# Fitting an antibody to a DUF4286 family protein

A loop histidine on the target, a DUF4286 family protein from Gammaproteobacteria, meets both the heavy chain (HC) and light chain (LC) of the starting antibody Fv. Hydrophobic patches and acidic residues make up much of the remaining site.

Target: MQTYTFIVLTNPSEGSEEEYNRWYEEQHIPDLLKVPGVIGAQRFRMAHDPMQANPLWRYLVIYELQTEDPKEVMDEVLRRVGGETMPMSEALDPHLFAVVYEPVSVGGGAP

Starting Fv: VH: QVQLQQSGPGLVKPSGTLSLTCAVSGASISGGGFWSWVRQSPGRGLEWIGGIYYSGGALYSPSLKSRVTMSVDQPKNQFSLHLTSVTAADTAVYYCARNGNKDDYWGQGTLVTVSS VL: DIQLTQSPSSLSVSVGDRVTITCRASQALYYPPAWYQQKPGKAPKLLLYAGSKLASGVPSRFSGSGSGTDFTLTISSLQPEDFATYYCQHIGLYVFFGGGTKVEIK

Predicted structure:
Amino acid sequence: MQTYTFIVLTNPSEGSEEEYNRWYEEQHIPDLLKVPGVIGAQRFRMAHDPMQANPLWRYLVIYELQTEDPKEVMDEVLRRVGGETMPMSEALDPHLFAVVYEPVSVGGGAP
Amino acid sequence: QVQLQQSGPGLVKPSGTLSLTCAVSGASISGGGFWSWVRQSPGRGLEWIGGIYYSGGALYSPSLKSRVTMSVDQPKNQFSLHLTSVTAADTAVYYCARNGNKDDYWGQGTLVTVSS
Amino acid sequence: DIQLTQSPSSLSVSVGDRVTITCRASQALYYPPAWYQQKPGKAPKLLLYAGSKLASGVPSRFSGSGSGTDFTLTISSLQPEDFATYYCQHIGLYVFFGGGTKVEIK
């Protein structure tokens, strides 16, 4: 079993930030945590943009994955998306960025 | 009532720059949303070109990103498309739009012909 | 790039028929697709978003279903105003459209 970091950058749809945060915290994060191999999640909001880059996304989720193969975890997530076990919200702007990273140093991964 | 009104020349010479502007009324671009350009031609169907958030952050289609830029003019409540180095393959009807989830606002379309 | 393959490319039908249009993605989608209707000389009009939710003013004879790579638009009883071209759309990092399905009167 290896540890991976799955990051997701998103925005709320126009005028829907309160509903977006509620859905994310009360529905989506719990649904993601039910996927085998997803063992943790933390949501973040952009607090400061020191380089004035105007990033495309205001919100970040960092998921912790523990798996032999992160592709298997992501295939299961994608199988559930939009179904009864992982309903999607209109409050989510569907333009998103999602990527799984592996650790590159030995210092970070121990449970 | 939200309306998107397109403007810009309908004829562009090969190797020139296609430039279109979309004026928004009935809503403010600074209120949010993702403001897009889509084109349609007989041989290629509907093709998303890219879009821009009111903050200036843009996403471009990978096939076009080397030739496309977009911008927002918040004071004028307008957003614009620039496509450089055009060829006959860029002849299409160009639409500005605001799309995403339940939003469905489109301009009326501008036929842009690339011809000498 | 995600490719969306619609089938059929066209069909000839009568008022009252049940119409089914499929959209197949080259990989599983990150967000359920939208469906658009387009009539000649007009901009596309949103019918369904997030896979199955009706856009404002769209009649309930339109429905959407599917998951993973396979999605379906259904018109339960075709009306005269439904003769048009229909497109599926995926929004993820980028936006992709299907090739369209033209629904013509028999």

All structures and changes in binding described here are predictions, not measurements. Numbering is sequential along each chain. Binder residues are marked HC or LC, and unmarked residues are the target's.

## 1. HC S55T + D103N

In CDR-H2, HC Ser55 grazes Asn54, while in CDR-H3, HC Asp103 lies near the like-charged Glu14. How do threonine and asparagine compare?

They are predicted to strengthen binding, making this variant the current lead. HC Thr55 hydrogen-bonds to the Pro55 backbone, and HC Asn103 has no lasting contact. The added bond, relief of repulsion, or both may help.

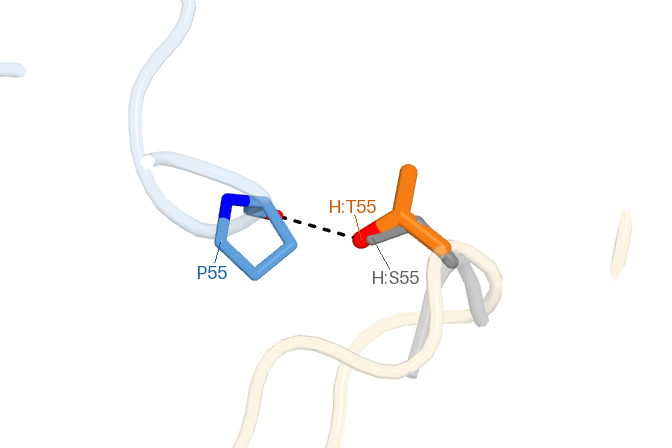
HC S55T near target Pro55, with the old side chain gray, the new one orange and the target blue. These views use one predicted model apiece and draw its polar contacts as dashes; a bond that most other predictions lack is treated as absent in the text.

## 2. LC Y31L + L93F

LC Tyr31 in CDR-L1 lies against Met88, Leu92 and Pro94 and hydrogen-bonds to the Ser89 backbone. LC Leu93 in CDR-L3 touches Trp57. What happens when one loop loses a ring and the other gains one?

Binding is predicted to weaken, so neither replacement stays. LC Leu31 touches only Pro94 and Leu96, while LC Phe93 meets Trp57, Phe97 and the Leu96 backbone. Losing tyrosine's reach and hydrogen bond probably outweighs the additions.

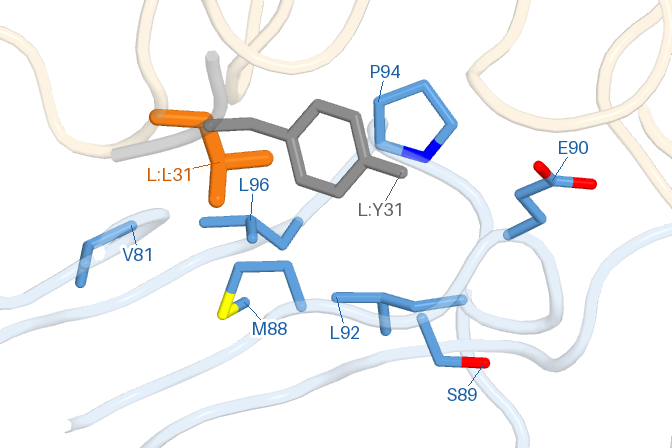
LC Y31L with target Met88, Ser89, Leu92, Pro94 and Leu96.

## 3. HC F34L + HC L59D + LC Y49F

HC Phe34 (CDR-H1) and HC Leu59 (CDR-H2) touch His95, the latter also Leu56. Framework LC Tyr49 contacts and hydrogen-bonds to Glu90. Does replacing all three help or hurt?

The result is a predicted gain, and all three join the current lead. HC Leu34 still touches His95, which gains hydrogen bonds from HC Asp59, HC Tyr53 and the LC Leu93 backbone. LC Phe49 stays against Glu90 without its bond. Polar partners may suit the histidine ring, though no replacement is isolated.

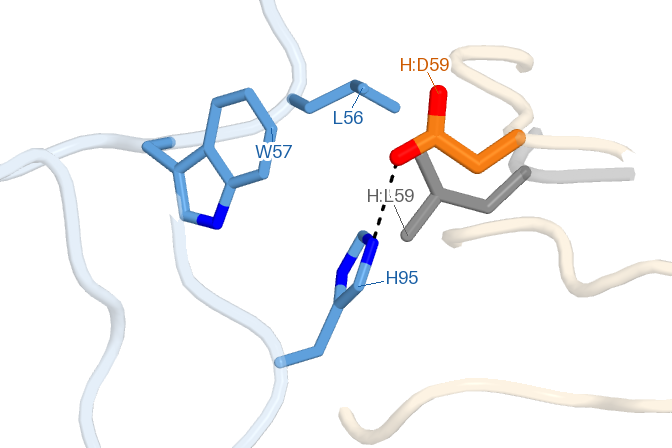
HC L59D with target Leu56, Trp57 and His95.

## 4. HC L34R + LC G92L

HC Leu34 rests on His95, and LC Gly92 in CDR-L3 shares a backbone hydrogen bond with Leu96. How do larger side chains fare?

A large loss is predicted, and the current lead stands. The complex cannot be modelled reliably, so contacts offer no explanation, although crowding is plausible.

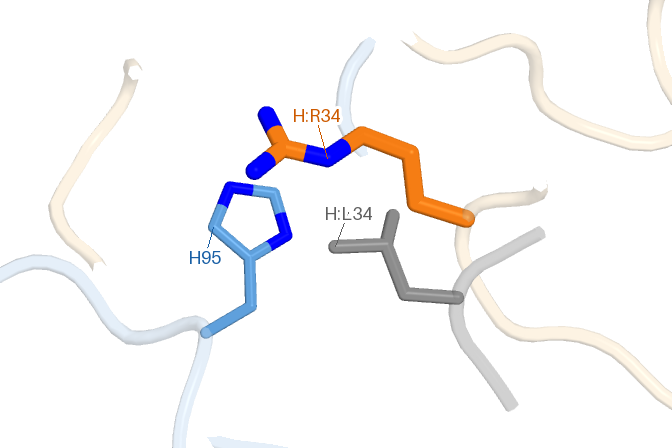
HC L34R with target His95.

## 5. HC G100D + N101I

In CDR-H3, HC Gly100 has no stable contact. HC Asn101 touches Glu90 and hydrogen-bonds to Ser13 and the backbones of Glu90 and Leu92. What do aspartate and isoleucine bring?

They are predicted to weaken binding greatly and are dropped. HC Asp100 finds no partner, while HC Ile101 touches Glu90 and Pro94. Isoleucine's side chain cannot hydrogen-bond, a likely cost.

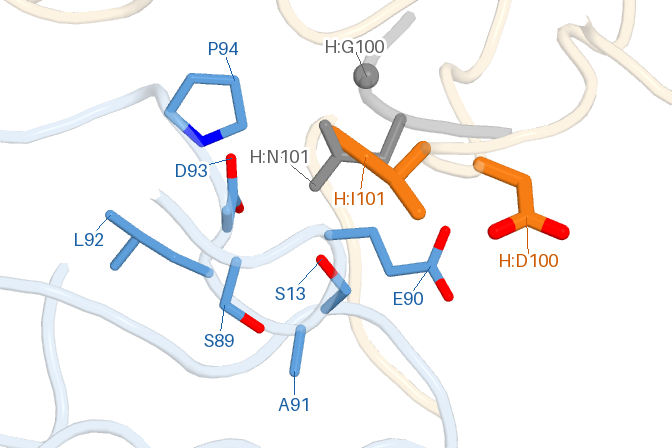
HC G100D + N101I with target Ser13, Glu90, Leu92 and Pro94.

## 6. LC Y31N + P32I

LC Tyr31 spans Met88, Ser89, Leu92 and Pro94, and neighbouring LC Pro32 touches Met88. What follows from replacing both?

The predicted loss is large, and neither is kept. LC Asn31 only brushes Pro94, LC Ile32 has no lasting contact, and LC Ala28 leaves Leu78. CDR-L1 may need tyrosine's broad surface, proline's rigidity, or both.

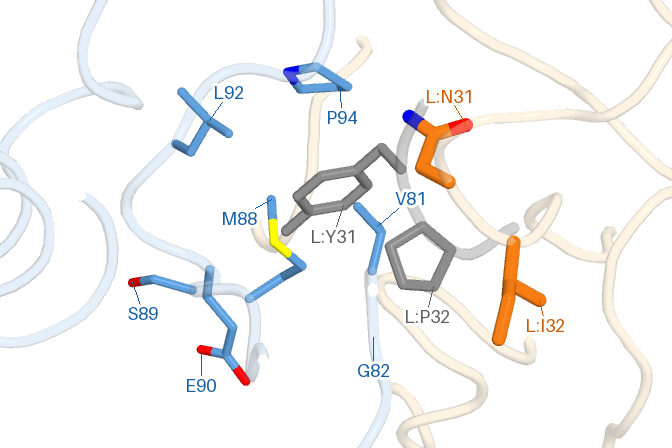
LC Y31N + P32I with target Met88, Ser89, Leu92 and Pro94.

## 7. HC L34F + A58S + N101D

HC Leu34 touches His95, HC Ala58 in CDR-H2 skims Leu56, and HC Asn101 bonds to Ser13, Glu90 and Leu92. Do these modest changes in shape matter?

Predicted binding weakens sharply, leaving the current lead unchanged. HC Phe34 and HC Ser58 keep similar contacts, but HC Asp101 merely grazes Ser13 and Glu14, and His95 loses its bonds to HC Tyr53 and HC Asp59. Aspartate lacks the amide's hydrogen-bond donor and may be repelled by nearby glutamates.

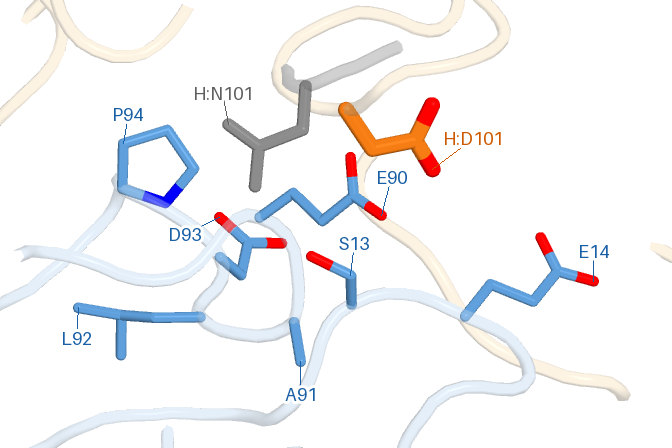
HC N101D with target Ser13, Glu14, Glu90 and Leu92.

## 8. HC G31H + L34S + Y53K

HC Gly31 in CDR-H1 brushes Glu14 and Gly15, and HC Leu34 touches His95. HC Tyr53 in CDR-H2 lies on Leu56 and His95, hydrogen-bonding to Asp93 and His95. How does a more polar set compare?

It gives a large predicted loss and is discarded. HC His31 grazes Glu14, and HC Lys53 keeps Leu56 while forming a salt bridge with Asp93. Neither HC Ser34 nor HC Lys53 holds His95, which probably costs more than the bridge returns.

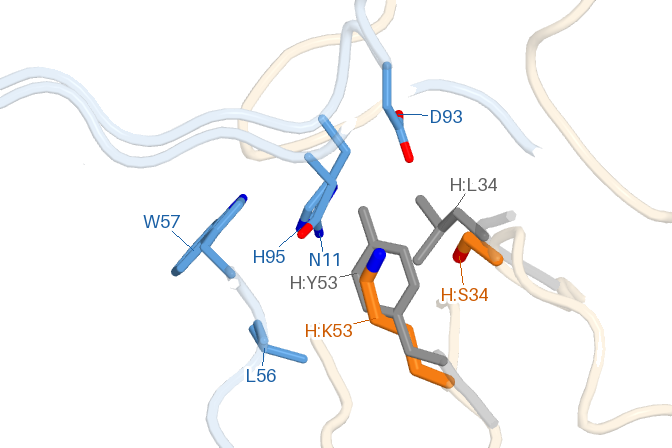
HC L34S + Y53K with target Leu56, Asp93 and His95.

## 9. LC P32K + G92L

LC Pro32 sits against Met88, and LC Gly92 bonds to the Leu96 backbone. What do lysine and leucine do here?

The pair is predicted to weaken binding greatly and is not retained. No dependable pose emerges to explain why. LC G92L, shared with variant 4, is a suspect.

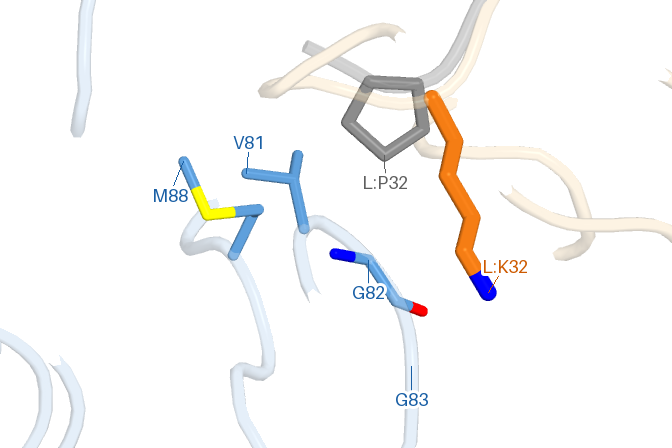
LC P32K, laid onto the earlier design's pose, with target Val81, Gly82, Gly83 and Met88.

## 10. HC G32K + HC Y53V + LC F49K

HC Gly32 in CDR-H1 skims Glu14, HC Tyr53 engages Leu56, Asp93 and His95, and LC Phe49 touches Glu90. How do two lysines and a valine fare?

The current lead stays, as the predicted loss is large. LC Lys49 forms a salt bridge with Glu90, but HC Lys32 meets the positive Arg58, and HC Val53 retains only Leu56. Repulsion and lost tyrosine contacts may both contribute.

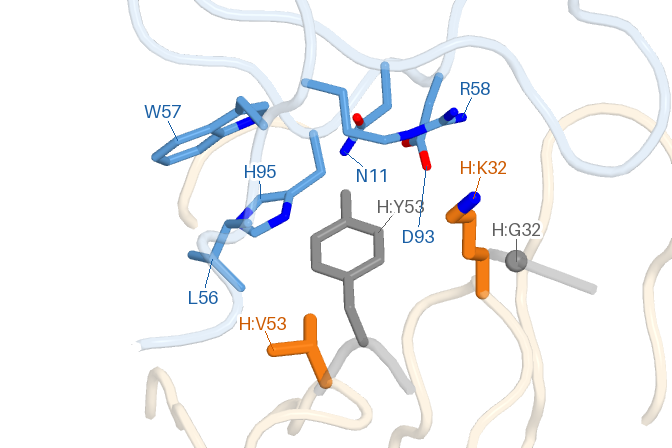
HC G32K + Y53V with target Leu56, Arg58, Asp93 and His95.

## 11. LC Y31L + G92S

LC Tyr31 engages Met88, Ser89, Leu92 and Pro94, while LC Gly92 bonds to Leu96. What is the effect of leucine and serine?

Binding is predicted to weaken greatly, so both are set aside. LC Ser92 preserves the backbone bond, and LC Leu31 touches Met88 and Pro94 but misses Leu92 and Ser89. Tyrosine's removal again looks costly, though serine may contribute.

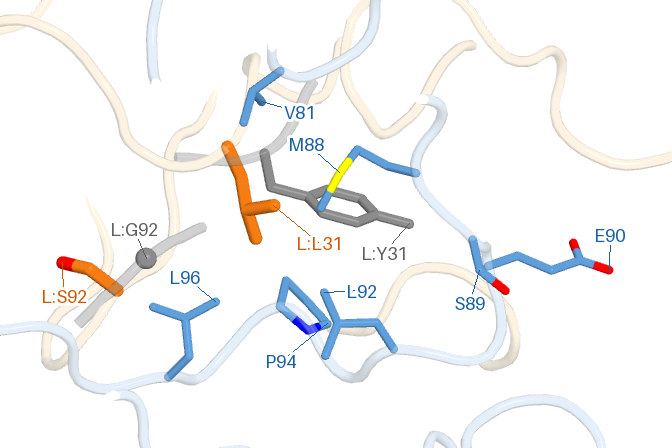
LC Y31L + G92S with target Met88, Ser89, Leu92, Pro94 and Leu96.

## 12. HC S28N + G33K

In CDR-H1, HC Ser28 and HC Gly33 lightly touch Glu14. What comes of an amide and a positive charge near this acid?

A large predicted loss rules the variant out. HC Asn28 has no stable contact, and HC Lys33 meets Ser13 without pairing with Glu14. HC Tyr53 loses its Asp93 bond, suggesting that lysine disturbs neighbouring loops.

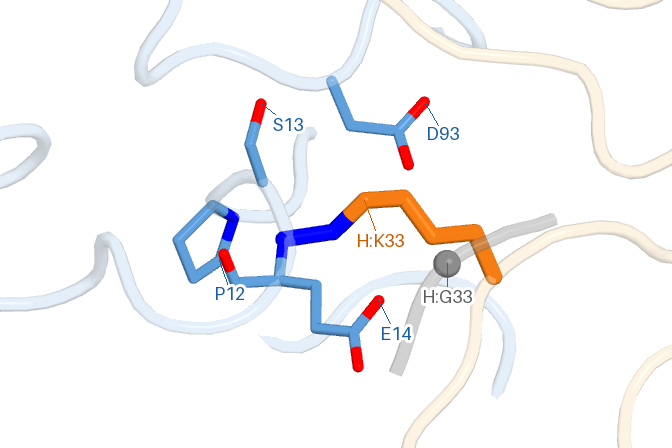
HC G33K with target Pro12, Ser13, Glu14 and Asp93.

## 13. HC Y53S + LC L29W + LC G92T

HC Tyr53 contacts Leu56, Asp93 and His95, LC Leu29 in CDR-L1 grazes Leu78 and Val81, and LC Gly92 bonds to Leu96. How does redistributing bulk affect binding?

It is predicted to weaken binding substantially, and nothing carries forward. HC Ser53 only brushes Leu56, LC Trp29 adds no contact, and LC Thr92 skims His95 without the Leu96 bond. The added bulk apparently fails to offset the lost interactions.

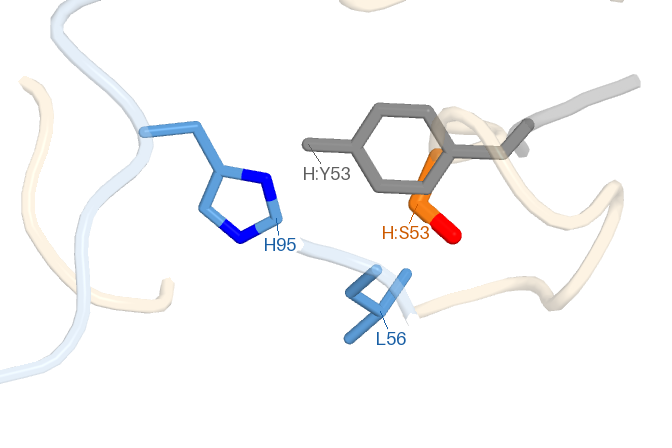
HC Y53S, with the old binder laid onto the new pose, near target Leu56 and His95.

## 14. HC A58W + G100W

HC Ala58 scarcely reaches Leu56, and HC Gly100 has no regular partner. What do two tryptophans change?

They bring a large predicted loss and are dropped. Neither ring gains a contact, and HC Asp59 lets go of His95. The bulk may distort the loops.

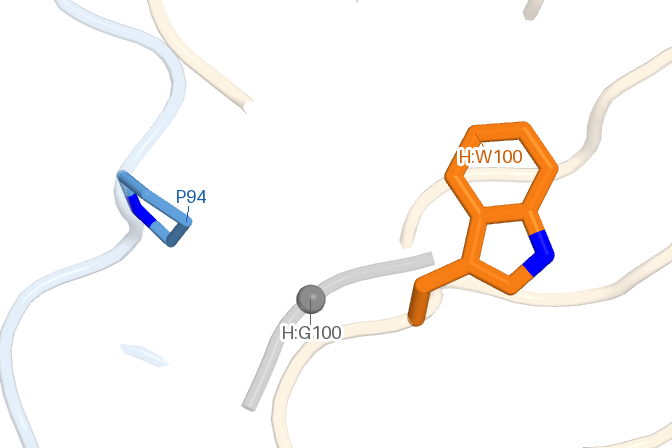
HC G100W with target Pro94.

## 15. LC Y30S + L93F

LC Tyr30 in CDR-L1 rests on the helix residue Leu78. LC Leu93 touches Trp57 and Phe97, with its backbone bonding to His95 and Leu96. How do serine and phenylalanine compare?

They are predicted to strengthen binding, and both enter the current lead. LC Ser30 grazes Leu78, Val81 and Met88, while LC Phe93 lies against Trp57 and Phe97 without those backbone bonds. A ring may suit this aromatic patch, but the contacts do not clearly explain the gain, and LC L93F also appears in the predicted loss of variant 2.

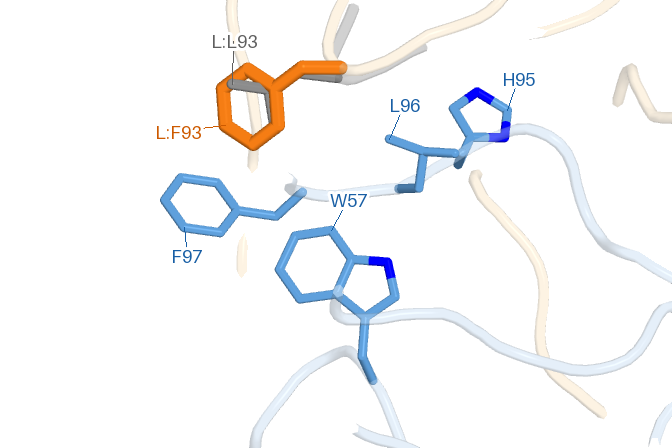
LC L93F with target Trp57, His95, Leu96 and Phe97.

## What the target wants

Variant 15 is the best overall, with a large predicted gain over the start. It carries HC F34L + S55T + L59D + D103N and LC Y30S + Y49F + L93F.

Final Fv: VH: QVQLQQSGPGLVKPSGTLSLTCAVSGASISGGGLWSWVRQSPGRGLEWIGGIYYTGGADYSPSLKSRVTMSVDQPKNQFSLHLTSVTAADTAVYYCARNGNKNDYWGQGTLVTVSS VL: DIQLTQSPSSLSVSVGDRVTITCRASQALSYPPAWYQQKPGKAPKLLLFAGSKLASGVPSRFSGSGSGTDFTLTISSLQPEDFATYYCQHIGFYVFFGGGTKVEIK

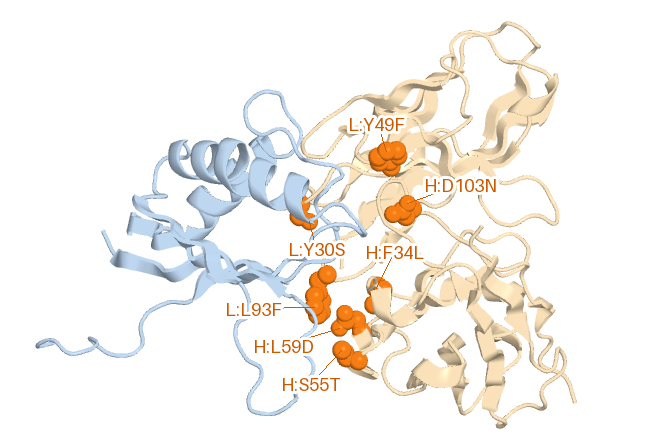
The final complex, with the target pale blue, the binder pale orange and side chains that differ from the start as orange spheres.

Because replacements always come in groups, individual preferences are inferences. The predictions favor an amide at HC 101 for Ser13 and the Glu90 and Leu92 backbones, and LC Tyr31 with LC Pro32 over the Met88 patch. They favor glycine at LC 92 against the Leu96 backbone, and nonpolar side chains at HC 34 and LC 91 for His95 and at LC 93 for Trp57 and Phe97. LC Phe49 covers Glu90, and HC Arg98 pairs with Glu14, preferably with a neutral HC 103 nearby.

Tyrosine is also favored at HC 53, although in the final model it holds only Leu56, and neither it nor HC Asp59 retains a bond to His95.

The predictions disfavor enlarging the glycines in CDR-H1, CDR-H3 and CDR-L3, placing an acid or hydrocarbon at HC 101, and giving up existing packing and hydrogen bonds for a new salt bridge.